# Changing a minibinder against ribosomal protein bL19

The target is large ribosomal subunit protein bL19 from Ehrlichia ruminantium.

Target sequence: MSNLLKEFNEQQIKLLSNREIPKFKSGDTLRVTMKIFDSAGERIQTFEGVCIKRRNNGLHSSFTLRKISYNESIQLQVFLYSPTIESIEVVKFGKVRRAKLYYMLSLFGKSARIKERIDRSKKSS

Starting binder: GEEEEIEALKEYARILAREHLKDHGEIDDGEEIIIEIKEEEHNGEKWLTVTFRAENGPIYIMYLYAKFHLKLYLLYLANQ

The two are predicted to dock like this:
Amino acid sequence: MSNLLKEFNEQQIKLLSNREIPKFKSGDTLRVTMKIFDSAGERIQTFEGVCIKRRNNGLHSSFTLRKISYNESIQLQVFLYSPTIESIEVVKFGKVRRAKLYYMLSLFGKSARIKERIDRSKKSS
Amino acid sequence: GEEEEIEALKEYARILAREHLKDHGEIDDGEEIIIEIKEEEHNGEKWLTVTFRAENGPIYIMYLYAKFHLKLYLLYLANQ
Repeated sequence: MSNLLKEFNEQQIKLLSNREIPKFKSGDTLRVTMKIFDSAGERIQTFEGVCIKRRNNGLHSSFTLRKISYNESIQLQVFLYSPTIESIEVVKFGKVRRAKLYYMLSLFGKSARIKERIDRSKKSS
Repeated sequence: GEEEEIEALKEYARILAREHLKDHGEIDDGEEIIIEIKEEEHNGEKWLTVTFRAENGPIYIMYLYAKFHLKLYLLYLANQ
């Protein structure tokens, strides 16, 4: 039973992954465009915010965007493979990713040492 | 029927809301949550807008699409 469920999940992911899902992690700023239905009907909604959490769990994979609108913090919980997603775009890399990238560029020609430092660096997530 | 599907989707919404709040460290087991579920229907397809939070925590919103999330709920139940 659990092997069948795993195979079913993988099959559904393949069927639902018509669009490329960009690589992103916590800390990145994402722009998610999705189809939303409300009492006024169907509309396309774009949310832009910082990804504060990503959970990888097969077909149940999800992530949370923090949108800062007012004094309240509004969090959007998004299911990665939901068919209502029109697109996911990485607008800005998180601070940790940007710092790591700049460090690598500053040490060009020392790839082995850069690789070793990156492997030893703890990543926040 | 359709009412049974909507009630199943709402039950899943409550499970998901609690799971997400626990995952974010907003609640512990057994704590109450604040949840509001609004039903929407469009072209025969059913949707939920779910707003949820811990008592003094930030507001979370999620959208459940019956055709997708009922499948997820069935998988969730089978994996219990």

All structures and binding outcomes here are computed predictions, and none has been measured in an experiment.

## F68W

If the F68W mutant were built, would it bind better than the starting design, our baseline?

Prediction: Probably not; they would be even.

In the binder's second helix, F68 rests against target L16, Y81, S82 and P83. Tryptophan trades target L16 for F79 and keeps the rest, while nearby binder residues lose contacts with target H60. Either aromatic seems to fit, and F68 stays.

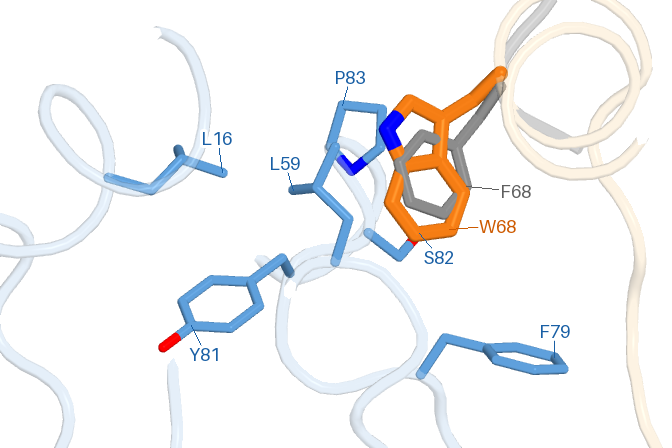
F68W beside target F79, Y81, S82 and P83, with the old side chain gray, the new one orange and target residues blue. Dashes in these pictures mark polar contacts in a single prediction; the text follows the consensus of the predictions, so the two can differ.

## M62I

Is the M62I mutant expected to keep, gain or lose binding?

Prediction: It is likely to lose a great deal.

M62, in the binder's third strand, lies against target Q77 and F79. The mutant cannot be placed reliably on the target, so its contacts are unknown. Perhaps isoleucine, branched close to the backbone, cannot fit where flexible methionine does.

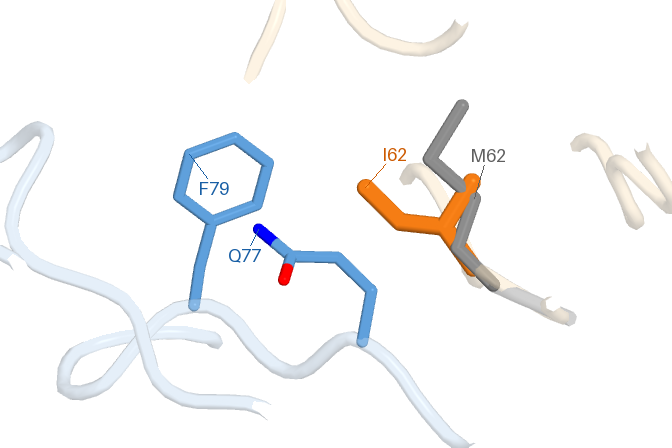
M62I with target Q77 and F79.

## I61M

How should the I61M mutant rank against the baseline?

Prediction: Level with it.

Binder I61, also in the third strand, forms backbone hydrogen bonds with target Q75 and Q77, and its side chain touches I74 and L76. Methionine loses that packing but keeps the bonds, which suggests that strand pairing matters more here.

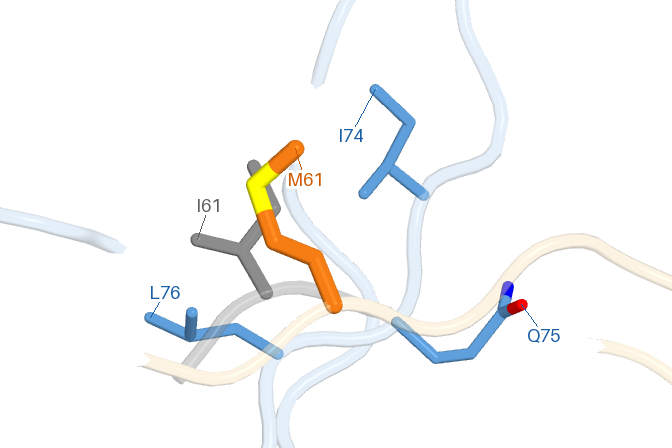
I61M with target I74, Q75 and L76.

## D23W

Does the D23W mutant outperform the baseline at binding?

Prediction: No, it probably underperforms.

D23, in the binder's first helix, forms a salt bridge with target K53. Tryptophan keeps a backbone hydrogen bond to K53 and leans on target R55, but cannot pair with either charge. Binder H24 also loses its hydrogen bond to target T64. This basic patch may prefer an acid.

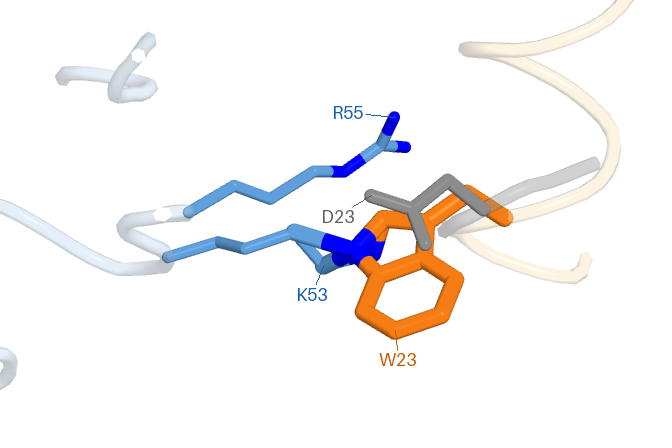
D23W with target K53 and R55.

## Y12L + M62T + Y63V

Does Y12L + M62T + Y63V leave affinity intact?

Prediction: No, computed affinity drops sharply.

Binder Y12, in the first helix, only grazes target H60. In the third strand, M62 meets target Q77 and F79, and Y63 covers target M34, I36 and L76. No reliable complex emerges for the mutant. Shortening both strand residues plausibly removes hydrophobic packing, though no single change can be blamed.

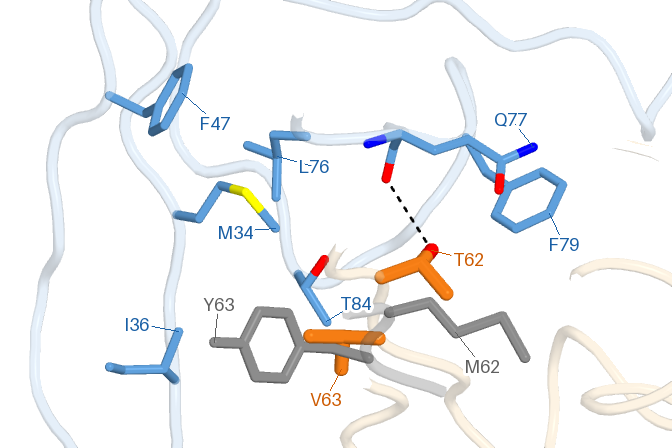
Y63V and M62T with target M34, I36, L76, Q77 and F79.

## D23Q + H24E + I61Y

Would a mutant carrying D23Q + H24E + I61Y beat the baseline?

Prediction: Probably not; it would fall far short.

In the first helix, binder D23 pairs with target K53, while H24 sits against target I52 and K53 and hydrogen-bonds to T64. The changes neutralize the acid, swap the ring for a charge, and add bulk at the strand pairing. With no trustworthy bound structure, their effects cannot be separated.

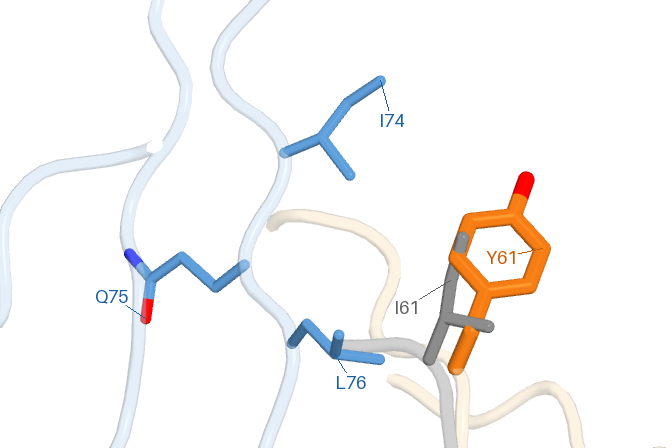
I61Y with target I74, Q75 and L76.

## H24W + H42W + A78I

Should we expect H24W + H42W + A78I to keep, gain or lose binding?

Prediction: It is likely to lose binding.

Binder W24 gives up target T64 and reaches M104 and F108. W42, in the first strand, adds target K35 and E42 to its F37 contact, and I78, in the second helix, moves from target L5 to M1 and L4. Binder D23 loses its backbone bond to target K53. The larger side chains seem to shift the binder, making new contacts at the expense of more useful ones.

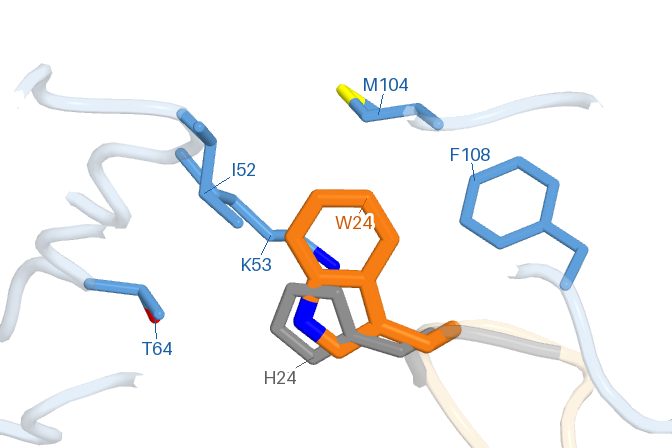
H24W with target I52, K53, T64, M104 and F108, the old binder overlaid on the new pose.

## W47Y

Where does the W47Y mutant rank against the baseline?

Prediction: Above it.

W47, in the binder's second strand, touches target F37 and T84, whereas tyrosine touches only F37. A lost contact does not explain the gain, though the smaller ring may settle more easily against F37. W47Y joins the baseline.

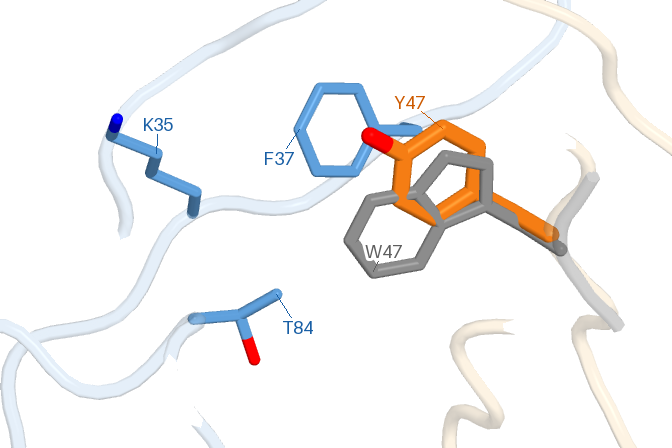
W47Y with target K35, F37 and T84.

## E40Y + I59P + Y65D

Does E40Y + I59P + Y65D outperform this baseline?

Prediction: No, they perform alike.

In the first strand, binder Y40 lies along target F37, D38 and S39, without glutamate's hydrogen bond to the S39 backbone. Loop residue P59 keeps the backbone bond to target Q75 and adds contact with S73 and I74. In the third strand, D65 scarcely reaches target P83 and T84, which tyrosine covers. Gains and losses may cancel, and the baseline stands.

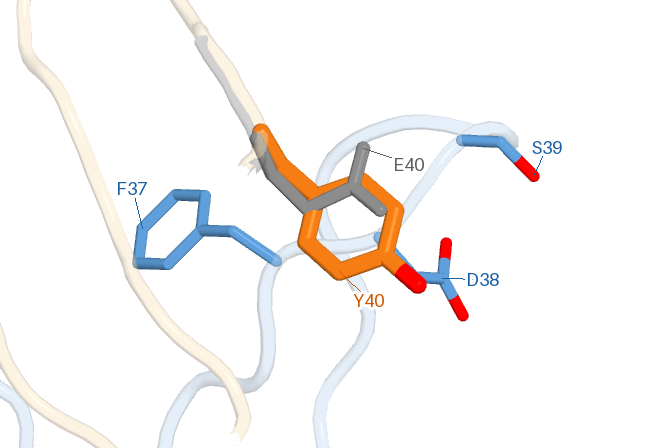
E40Y with target F37, D38 and S39.

## I61H

Does I61H leave affinity intact?

Prediction: Yes, modelled affinity holds.

Like methionine, histidine loses side-chain contact with target I74 and L76 but preserves the backbone bonds to Q75 and Q77. Nearby, binder Y63 leaves target L76 for M34, F37 and T84. Again the backbone pairing appears to be what counts, and I61 stays.

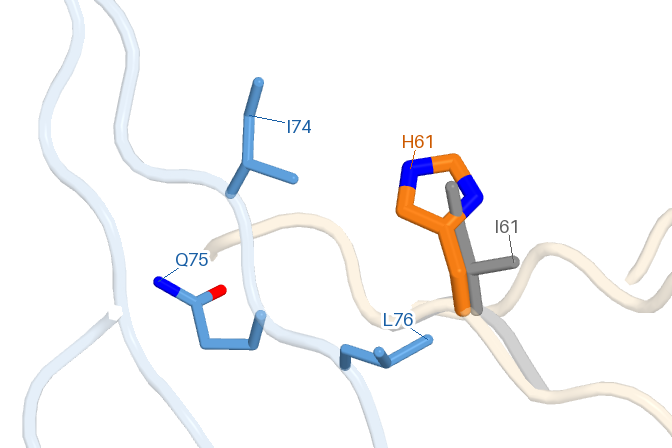
I61H with target I74, Q75 and L76.

## D23Q + Y47L + H69F

Suppose we built D23Q + Y47L + H69F: would it beat the baseline?

Prediction: Probably not; the two would be even.

In this baseline, binder D23 forms its salt bridge with target R55. Glutamine merely touches R55, but binder E19 takes up the bridge, possibly compensating. L47 meets target I36 as well as F37, while F69, in the second helix, loses histidine's contact with target F79. The combination is not carried forward.

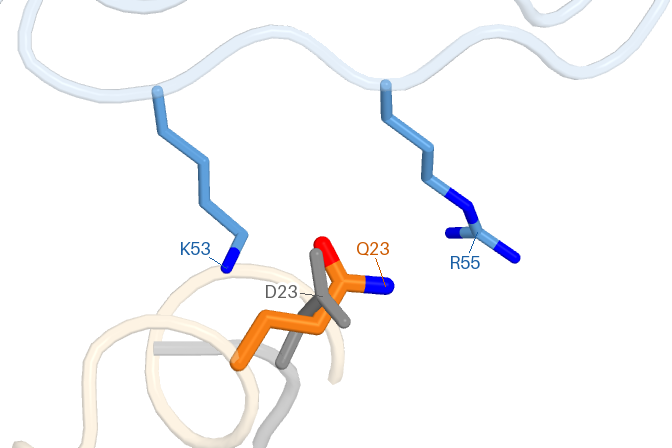
D23Q with target K53 and R55.

## E40Y

Is E40Y alone expected to keep, gain or lose binding?

Prediction: It is likely to gain binding.

Tyrosine trades the hydrogen bond to the target S39 backbone for packing across F37, D38 and S39. A ring probably suits F37, and removing a negative charge beside D38 may ease repulsion. Since the same change brings no gain alongside I59P + Y65D, that pair apparently carries a cost. E40Y joins the baseline.

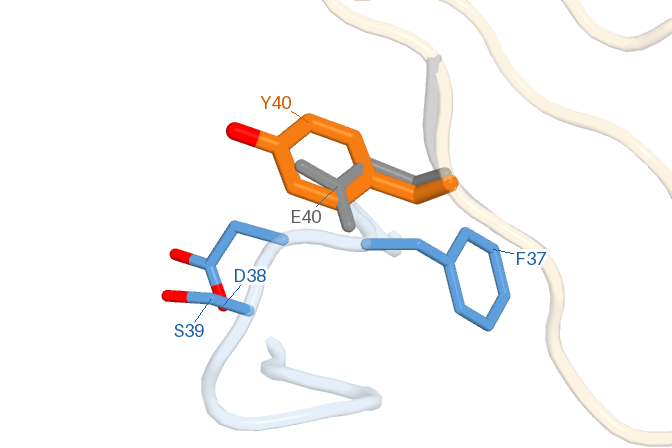
E40Y beside target F37, D38 and S39.

## H42K

How should we rank the H42K mutant against the baseline?

Prediction: Level with it.

Lysine keeps this first-strand position against target F37 and adds a salt bridge to target E42. Elsewhere, binder D23 loses its bridge to target R55. The two may offset each other, and charge pairs exposed to water often add little. H42 stays.

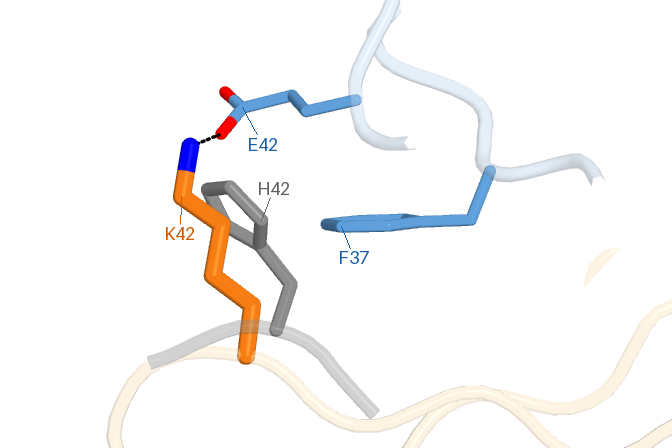
H42K with target F37 and E42.

## H20F + H69F + L75E

Does the H20F + H69F + L75E mutant outperform the baseline?

Prediction: Yes, it does.

In the first helix, binder F20 keeps histidine's contact with target Q77 and also reaches F79. In the second helix, F69 stays on target F79, now joined by binder F68 and L72, although binder L16 and M62 let go of it. E75 gives up target F8 and gains a hydrogen bond to H60. An aromatic cluster around F79 could explain the gain, but so could the new bond. All three changes enter the baseline.

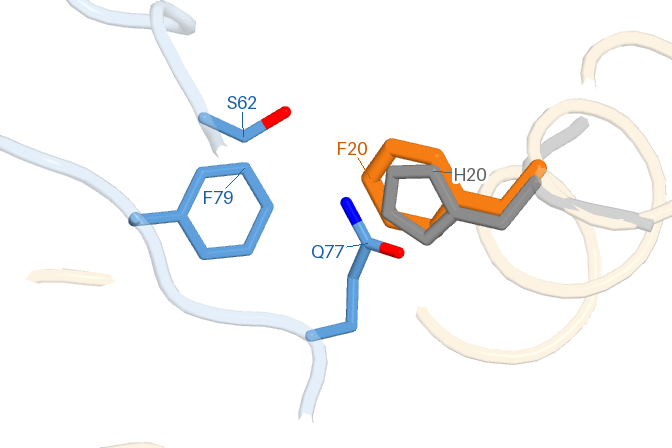
H20F with target S62, Q77 and F79.

## D23E + T49A + I59P

Is affinity left intact by D23E + T49A + I59P?

Prediction: Yes, it is expected to hold.

Binder E23 retains the salt bridge to target R55 but loses the one to K53. Position 49, in the second strand, only brushes target F37 before and after. P59 adds contact with target I74 and keeps the backbone bond to Q75. These modest trades leave the baseline as it is.

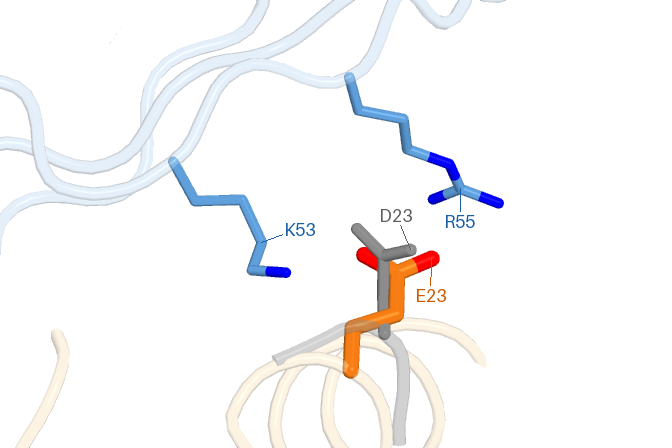
D23E with target K53 and R55.

## F20M

If the F20M mutant were made, would it beat the baseline?

Prediction: Probably not; it would fall slightly short.

Methionine touches target Q77 and F79 just as phenylalanine does, so those contacts do not explain the dip. A rigid ring may fit F79 better, or the cost may lie elsewhere, as binder Y40, Y63 and Y65 lose contact with target F37, M34 and T84, respectively. F20 stays.

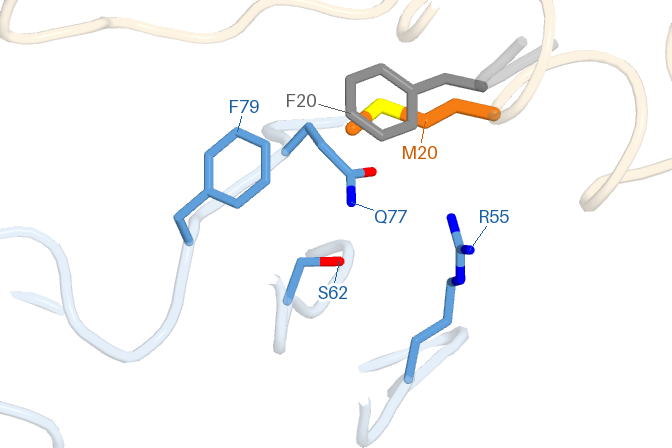
F20M with target R55, S62, Q77 and F79.

## What this target wants from a binder

The best design carries H20F + E40Y + W47Y + H69F + L75E. It is predicted to bind far better than the start, with a confidently modelled interface.

Final binder: GEEEEIEALKEYARILAREFLKDHGEIDDGEEIIIEIKEYEHNGEKYLTVTFRAENGPIYIMYLYAKFFLKLYLEYLANQ

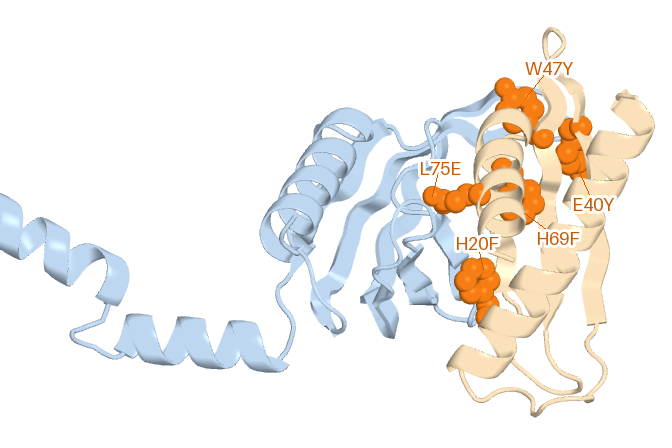
The final complex, with the target pale blue, the binder pale orange and side chains that differ from the start as orange spheres.

The predictions favor a binder whose backbone at positions 59 and 61 pairs with target Q75 and Q77. Position 61 accepts isoleucine, methionine or histidine. Beside it, the best design keeps unbranched M62, Y63 on target M34, I36 and L76, and Y65 on target P83 and T84.

They also favor packing around two target phenylalanines. Target F79 is surrounded by binder F20, L64, F68, F69 and L72, with phenylalanine slightly ahead of methionine at 20. At target F37, tyrosines at binder positions 40 and 47 each help as single changes. Polar contacts complete the interface: an acid at 23 for target K53 and R55, histidine at 24 for target T64, and glutamate at 75 for target H60.

The predictions argue against isoleucine at 62 and probably against tryptophan at 23. Shrinking Y63 or replacing H24 also looks risky, although both are seen only alongside other changes.